The target is the ribosomal protein S18 acetylase RimI-like enzyme from Actinomycetes.

Target sequence: MDAHPEIRTARPDDFARIAAVIDDWWGRPMQSAVPRLFLDHFHPTSLAADIADTGNRGDGGGGGDGGDGGDGGGGGGGGDGRDGLAGFLIGFPSPAQPDAAYIHFVGISPDHRRTGLGARFYERFFAIAREAGRSRVRAITSPVNTRSAAFHRAMGFTESGPIADYDGPGADRLLFERTL

Starting nanobody sequence: QVQLVESGGGLVQPGGSLRLSCAASGFGVDDEDIDLLGWFRQAPGQGLEAVAAIVTASGTTYYADSVKGRFTISRDNSKNTLYLQMNSLRAEDTAVYYCAALIFGGLDSPDSLVYWGQGTLVTVSS

Here is the predicted structure of the unmutated complex.
Amino acid sequence: MDAHPEIRTARPDDFARIAAVIDDWWGRPMQSAVPRLFLDHFHPTSLAADIADTGNRGDGGGGGDGGDGGDGGGGGGGGDGRDGLAGFLIGFPSPAQPDAAYIHFVGISPDHRRTGLGARFYERFFAIAREAGRSRVRAITSPVNTRSAAFHRAMGFTESGPIADYDGPGADRLLFERTL
Amino acid sequence: QVQLVESGGGLVQPGGSLRLSCAASGFGVDDEDIDLLGWFRQAPGQGLEAVAAIVTASGTTYYADSVKGRFTISRDNSKNTLYLQMNSLRAEDTAVYYCAALIFGGLDSPDSLVYWGQGTLVTVSS
């Protein structure tokens, strides 16, 4: 039985861990959604959660899914990141919209979706946005993903759109905004 | 198997009150494995609107602007039931109200889940 994963600030080396899972988590090619630059520049306002031990380990350390970023370098004060990701959120205060922070991308491991991690990521990012002096959080989704849209509405976002060709021809988007 | 069953709908005059109930089975309304519990509504010819929600782990609540100050979401763990107290009802509150449990799979992920109830009709009419 999984413990609830602990949320931490993202690190630049989380890029390799995200790149390793992103296509599998979405079931389609998604590498271009999170290029390295998002981790390099926005890790201080982004979040990750590591896979927690089950509480039944023999403490031998050999059974972990040791990811590249799981070395103790970034995990000195918190949970050990060696076993891989349970989830991540890439977000930042908007440099162009001084009242807003933006959620670029959020992933939850299929094996950890039933841990409340999604709502916890959003609440943590709302706190980050408030600390940065932002009064709004914005995100976009594909219009066909009605379940993701339902989640955002329930988290207090107002929806607008769909906006035709927002990300280029045929790439329509719903826009979400929440006042903090 | 997860099930949600709404009750408490009916005909009410403007300014009146109703309390909707959503009996849950297959999970607890305090189950932190669920991201959100909430109420949605759909008026005839309209899209689905989120009305109110509770973050299961934190207990934080969210409300649509159209219902803030009039509606209150709550839960009772001993009865495994989610509630929506609706006060100061208006004609525009007329809709089918749905209880929902949401598990988030990630932004634009196909793997988010929503479990819906069957709905209960609220009609606000003089």

Every structure and binding outcome here is computed, and none has been measured.

What happens when the binder changes isoleucine 34 to tyrosine, leucine 107 to methionine and tyrosine 115 to phenylalanine? Ile34 grazes target Gly116, Leu107 in CDR3 lies against target Phe105, Val106 and Thr141, and Tyr115 hydrogen-bonds to target Arg114.

Predicted affinity rises, and this candidate becomes the reference, the design that new substitutions build on. Met107 keeps its backbone bonds to target Trp26 and Val106, while both new rings make only glancing contact. The contacts do not explain the gain.

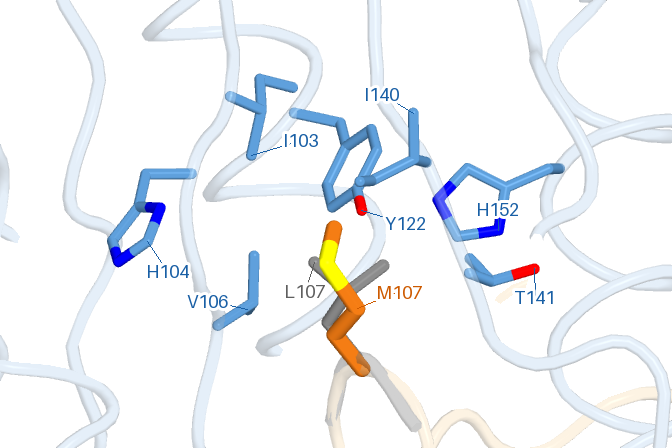
Leucine 107 to methionine, old side chain gray and new orange, with target Ile103, Val106 and Thr141 in blue. In every panel, a dashed line is a polar contact in that particular model; only those that persist from model to model count as bonds in the text.

How about glutamate 32 to tyrosine, aspartate 108 to glutamate and serine 109 to histidine? Binder Glu32 meets target His4 and Gly116, Asp108 sits against target Thr141 and Ser142, and the backbones of Asp108 and Ser109 bond to target Asn145.

The set is predicted to be very harmful. Both Asn145 bonds disappear, and His109 reaches target Trp25, Trp26 and Arg113. The larger side chains may displace this stretch of CDR3.

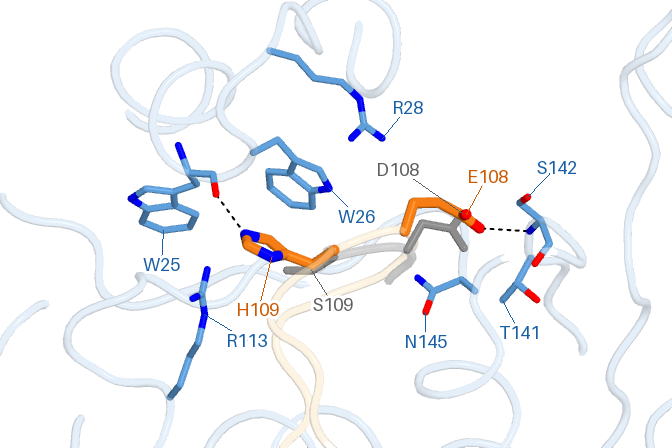
Aspartate 108 to glutamate and serine 109 to histidine, near target Trp26, Ser142 and Asn145.

What comes of isoleucine 103 to tryptophan, glycine 105 to methionine and aspartate 108 to threonine? In CDR3, Ile103 rests on target Arg113 and Arg114, Gly105 brushes target Ile108, and Asp108 bonds to target Ser142.

Predicted affinity falls steeply. The binder cannot be placed reliably, so no contacts reveal which substitution is responsible.

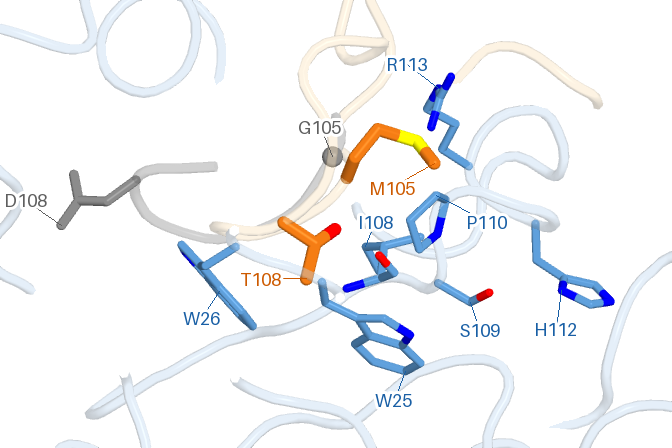
Aspartate 108 to threonine and glycine 105 to methionine, overlaid on the reference pose near target Trp26 and Ile108.

What if the binder changes aspartate 35 to arginine and tyrosine 62 to arginine? Asp35 in CDR1 bonds to the backbone of target Gly118 and Ala119, and Tyr62 in CDR2 contacts target Met155 and Arg178.

This pair is predicted to be highly harmful and yields no dependable pose. Aspartate suits the exposed backbone amides at the start of a helix, a role arginine probably cannot fill. Binder Arg62 might also repel target Arg178.

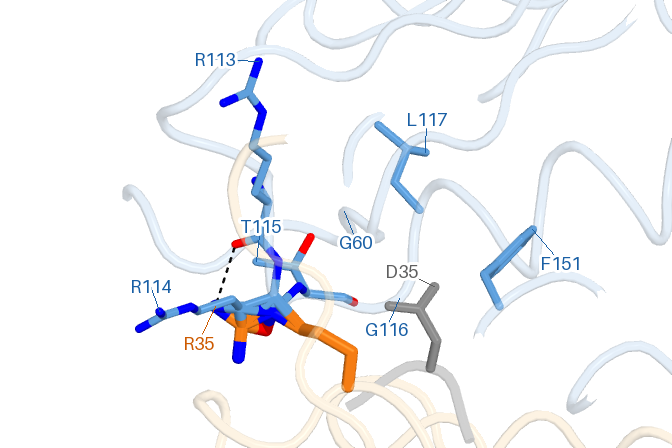
Aspartate 35 to arginine, with target Arg114, Gly116 and Phe151.

How do leucine 36 to isoleucine, threonine 60 to arginine and serine 112 to glutamate fare? Binder Leu36 covers target Phe151, Ala154 and Met155, Thr60 bonds to target Glu123, and Ser112 meets target Arg147.

A large fall in predicted affinity follows. Yet Ile36 keeps the same partners, Arg60 forms a salt bridge with Glu123, and Glu112 adds a bond to target Ser148. The contacts leave the loss unexplained.

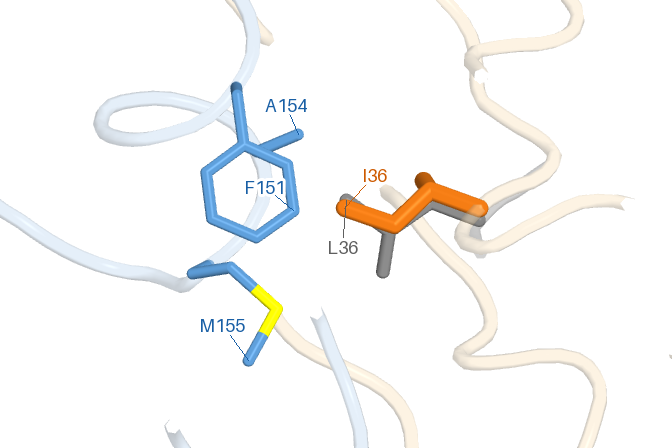
Leucine 36 to isoleucine, beside target Phe151, Ala154 and Met155.

What about phenylalanine 104 to tryptophan, aspartate 108 to serine and serine 112 to arginine? Binder Phe104 occupies a pocket of target Val106, Gly118, Tyr122, Phe151 and His152, while Asp108 holds target Ser142 and Ser112 holds target Arg147.

Predicted affinity falls sharply. Trp104 loses His152, Ser108 shifts to target Trp26, and Arg112 finds no steady partner. The larger ring may fit poorly, and Arg147 may repel the new positive charge.

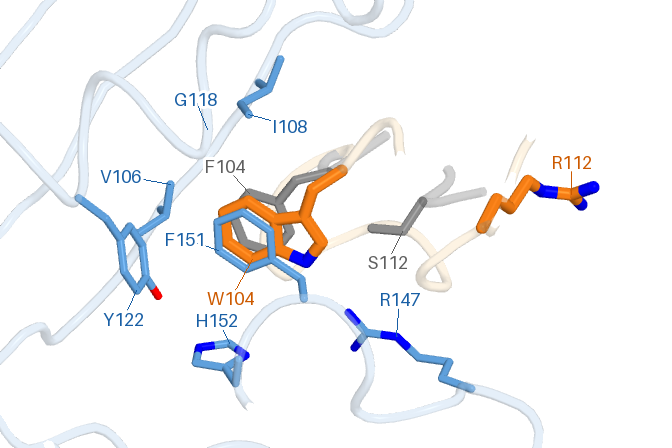
Phenylalanine 104 to tryptophan and serine 112 to arginine, with target Tyr122, Arg147 and Phe151.

What follows from tyrosine 62 to leucine and leucine 113 to isoleucine? Binder Tyr62 touches target Met155 and bonds to target Arg178, whereas Leu113 only skims target Arg114 and Arg147.

The pair is predicted to be helpful and joins the reference. Leu62 keeps Met155 but releases Arg178, Ile113 stays peripheral, and binder Met107 gains target Thr141. A nonpolar contact with Met155 may be all that position 62 needs.

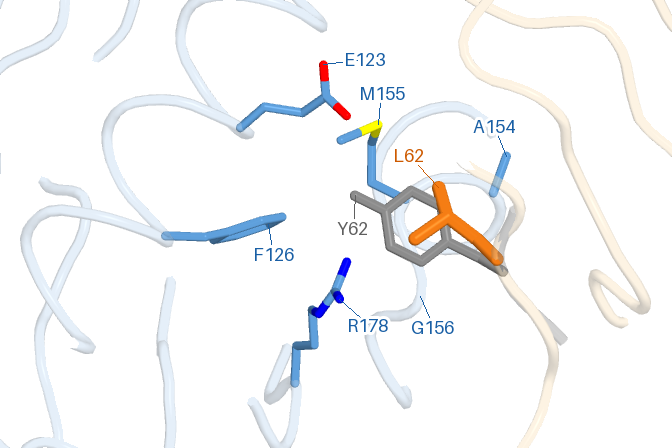
Tyrosine 62 to leucine, near target Met155 and Arg178.

How does the binder respond to isoleucine 103 to threonine, phenylalanine 104 to leucine and serine 112 to glycine? Ile103 leans on target Arg113 and Arg114, Phe104 fills the pocket, and Ser112 adjoins target Arg147.

Its predicted affinity falls. Thr103 bonds to the Arg113 backbone, but Leu104 misses target His152 and Gly112 keeps only its backbone bond. Smaller side chains probably leave the interface less well filled.

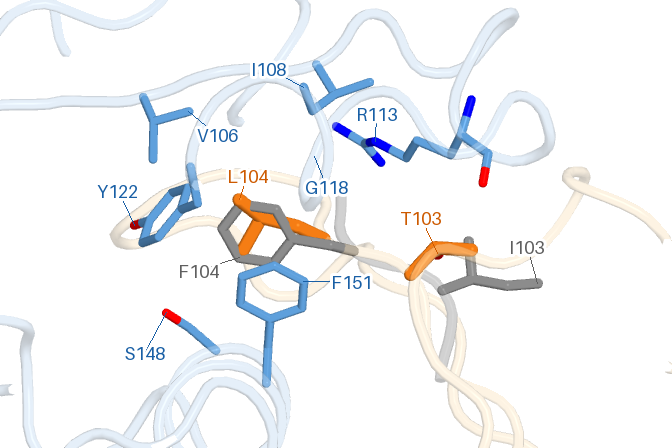
Phenylalanine 104 to leucine and isoleucine 103 to threonine, with target Arg113, Tyr122 and Phe151.

What do valine 55 to isoleucine, glycine 105 to phenylalanine and serine 112 to asparagine do? Val55 in CDR2 touches target Glu123, Gly105 scarcely reaches target Ile108, and Ser112 lies against target Arg147.

Predicted affinity rises, so all three are carried forward. Ile55 adds target Met155, and Asn112 retains the backbone bond to Arg147. Binder Phe105 pairs its backbone with target Ile108 and spreads over target Ser109, Pro110 and Arg114. Extra buried surface plausibly helps, though no single substitution can be credited.

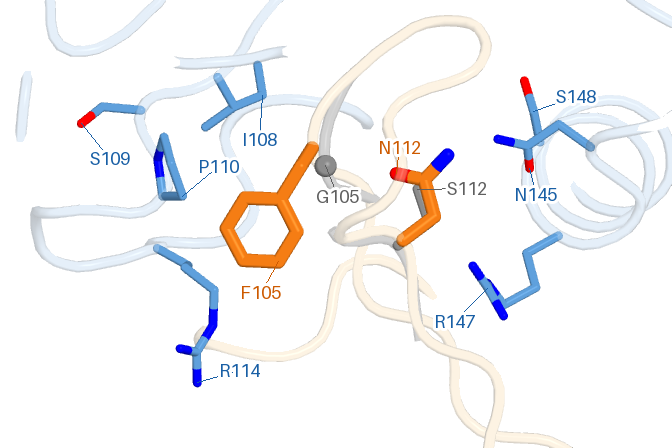
Glycine 105 to phenylalanine and serine 112 to asparagine, with target Ile108, Pro110 and Arg147.

And aspartate 108 to serine with serine 109 to alanine? Binder Asp108 engages target Thr141, Ser142, Asn145 and Ser148, and the Ser109 backbone bonds to Asn145.

This candidate is predicted to be harmful. Ser108 bonds to target Trp26 and Asn145, and Ala109 touches Trp26, apparently too little to replace the aspartate's network.

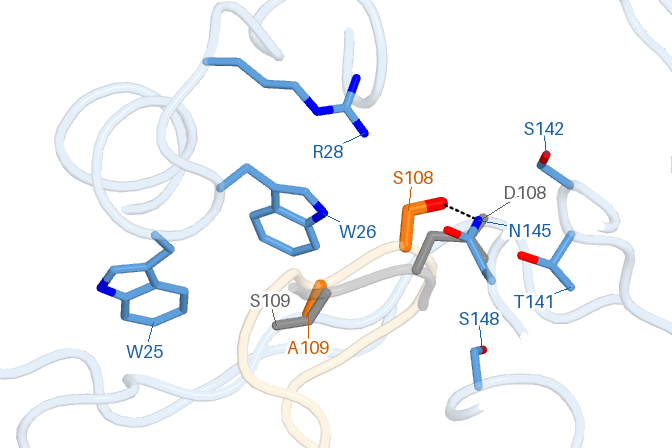
Aspartate 108 to serine and serine 109 to alanine, near target Trp26, Ser142 and Asn145.

What is the effect of phenylalanine 104 to valine and methionine 107 to isoleucine? Binder Phe104 sits in its pocket, and Met107 now stretches along target Ile103 through Val106 and reaches target His152.

Predicted affinity falls a long way. Val104 retains only target Phe151, and Ile107 loses target Ile103, His104, His152 and the Trp26 bond. These short, branched side chains likely lack the reach.

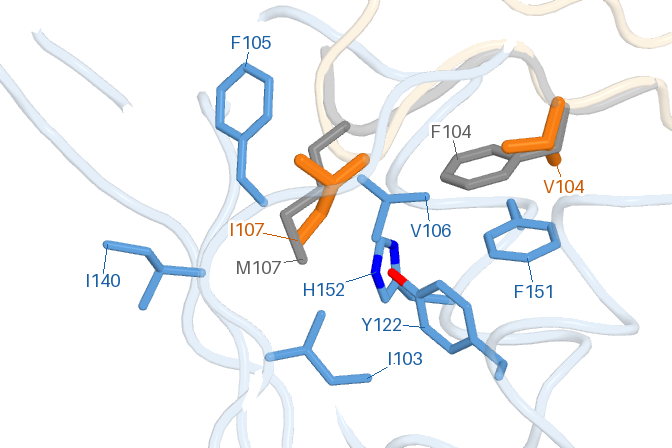
Methionine 107 to isoleucine and phenylalanine 104 to valine, among target Val106, Phe151 and His152.

Where do threonine 60 to arginine, aspartate 108 to serine and valine 114 to isoleucine lead? Binder Thr60 bonds to target Glu123, Asp108 grips the target loop around Ser142, and Val114 touches target Arg147.

Together they are predicted to be harmful. Arg60 makes its salt bridge again and Ile114 keeps Arg147, but Ser108 trades the loop for target Trp26. That lost grip may outweigh any benefit from the charge pair.

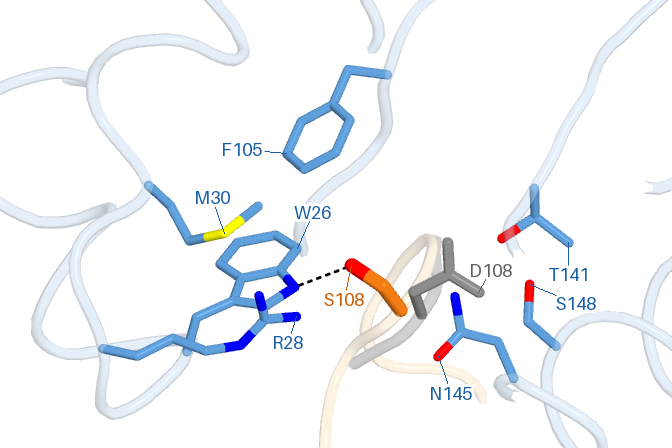
Aspartate 108 to serine, with target Trp26, Thr141 and Asn145.

What if the binder changes phenylalanine 105 to glycine and methionine 107 to leucine? Its Phe105 covers target Ile108 through Pro110 and Arg114, and Met107 lines the target strand around His104.

Predicted affinity falls. The backbone bonds survive, but both positions lose their side-chain packing, the likely cost.

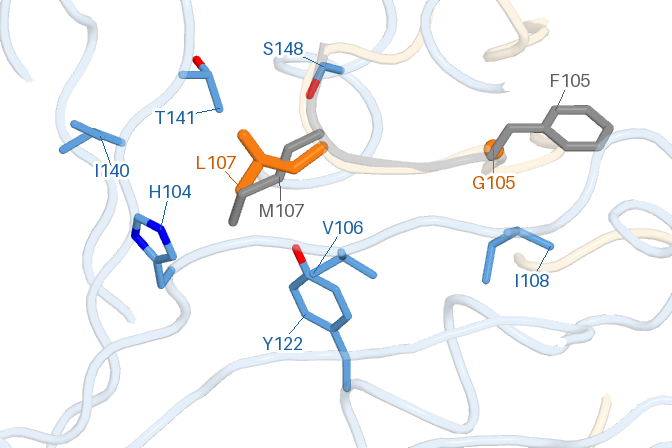
Methionine 107 to leucine and phenylalanine 105 to glycine, near target His104, Val106 and Ile108.

How do phenylalanine 105 to glycine and methionine 107 to leucine fare alongside asparagine 112 to aspartate? The first two start from those same contacts, and binder Asn112 bonds through its backbone to target Arg147.

The trio is predicted to be very harmful. Gly105 again lacks packing, although Leu107 keeps some and Asp112 adds a bond to target Ser148. Since only Asp112 distinguishes this candidate from the previous one, its charge may be costly to remove from water, which would also fit the Glu112 candidate.

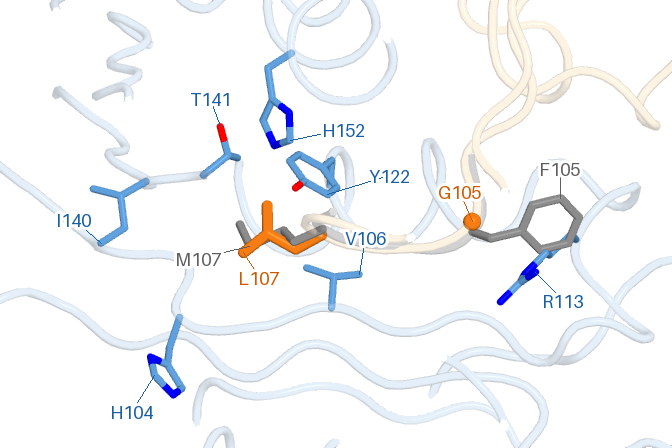
Methionine 107 to leucine and phenylalanine 105 to glycine, with target Val106, Arg113 and Thr141.

What results from leucine 62 to lysine, phenylalanine 105 to proline and isoleucine 113 to valine? Binder Leu62 touches target Met155, Phe105 covers the target loop at Pro110, and Ile113 grazes target Arg147.

Predicted affinity falls markedly. Lys62 lands near target Arg178, Pro105 shifts its packing to target Arg113, and Val113 remains marginal. Repulsion between Lys62 and Arg178 is a plausible contributor.

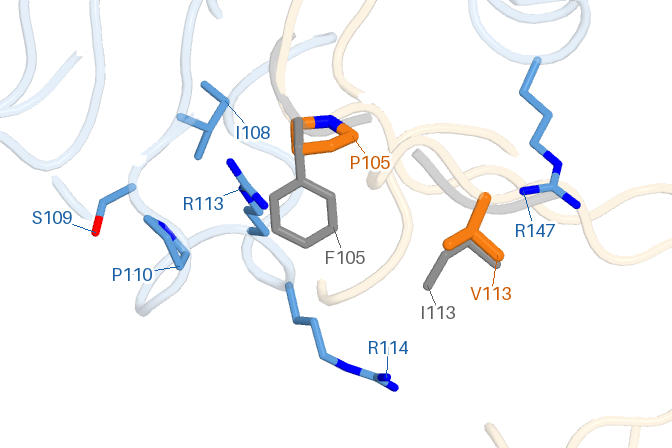
Phenylalanine 105 to proline and isoleucine 113 to valine, near target Pro110, Arg113 and Arg147.

What about leucine 62 to proline, phenylalanine 105 to alanine and proline 110 to valine? Binder Leu62 meets target Met155, Phe105 covers that same loop, and the binder's Pro110 contacts target Trp26 and Arg147.

The combination is predicted to be harmless, with affinity about level, and the reference stays. Pro62 keeps Met155, Ala105 keeps the backbone bond to target Ile108, and Val110 makes little contact. A salt bridge gained between binder Asp111 and target Arg113 may offset some losses, though it also appears in weaker-predicted candidates.

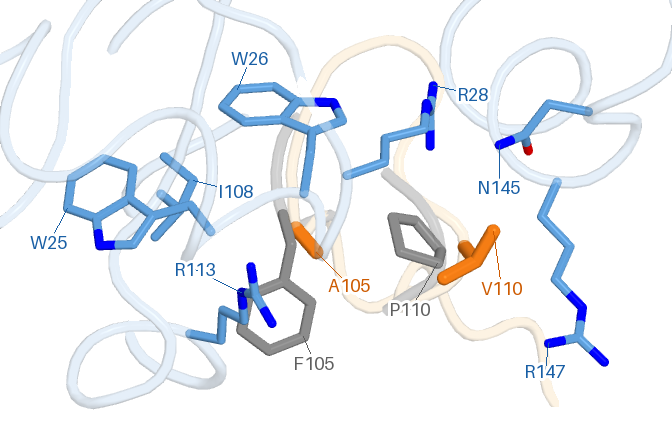
Phenylalanine 105 to alanine and proline 110 to valine, with target Trp26, Ile108 and Arg113.

Which design comes out best?

It is the reference carrying Tyr34, Ile55, Leu62, Phe105, Met107, Asn112, Ile113 and Phe115. Its interface is confidently modelled, and its predicted binding is far better than at the start.

Final sequence: QVQLVESGGGLVQPGGSLRLSCAASGFGVDDEDYDLLGWFRQAPGQGLEAVAAIITASGTTLYADSVKGRFTISRDNSKNTLYLQMNSLRAEDTAVYYCAALIFFGMDSPDNIVFWGQGTLVTVSS

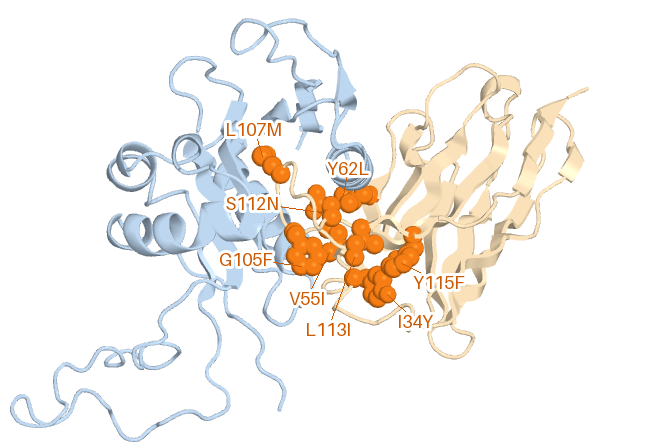
The whole final complex, target pale blue and binder pale orange, with substituted side chains as orange spheres.

What does this target want from a binder?

The predictions favor a CDR3 with phenylalanine at 104 in the aromatic pocket, flexible methionine at 107 along the target strand, and aspartate at 108 against the target's Ser142 loop. Phenylalanine suits binder position 105, although alanine is tolerated in one combination. Elsewhere, they favor keeping binder Asp35 at the start of the target helix, with nonpolar residues at 36, 55 and 62 around target Met155.

They disfavor candidates that resize binder Phe104, replace Asp35 or Asp108, shorten Met107, put positive charge at 60 or 62, or put either charge at 112. Because substitutions come in groups, these preferences are inferences, and an added salt bridge is no guarantee of higher predicted affinity.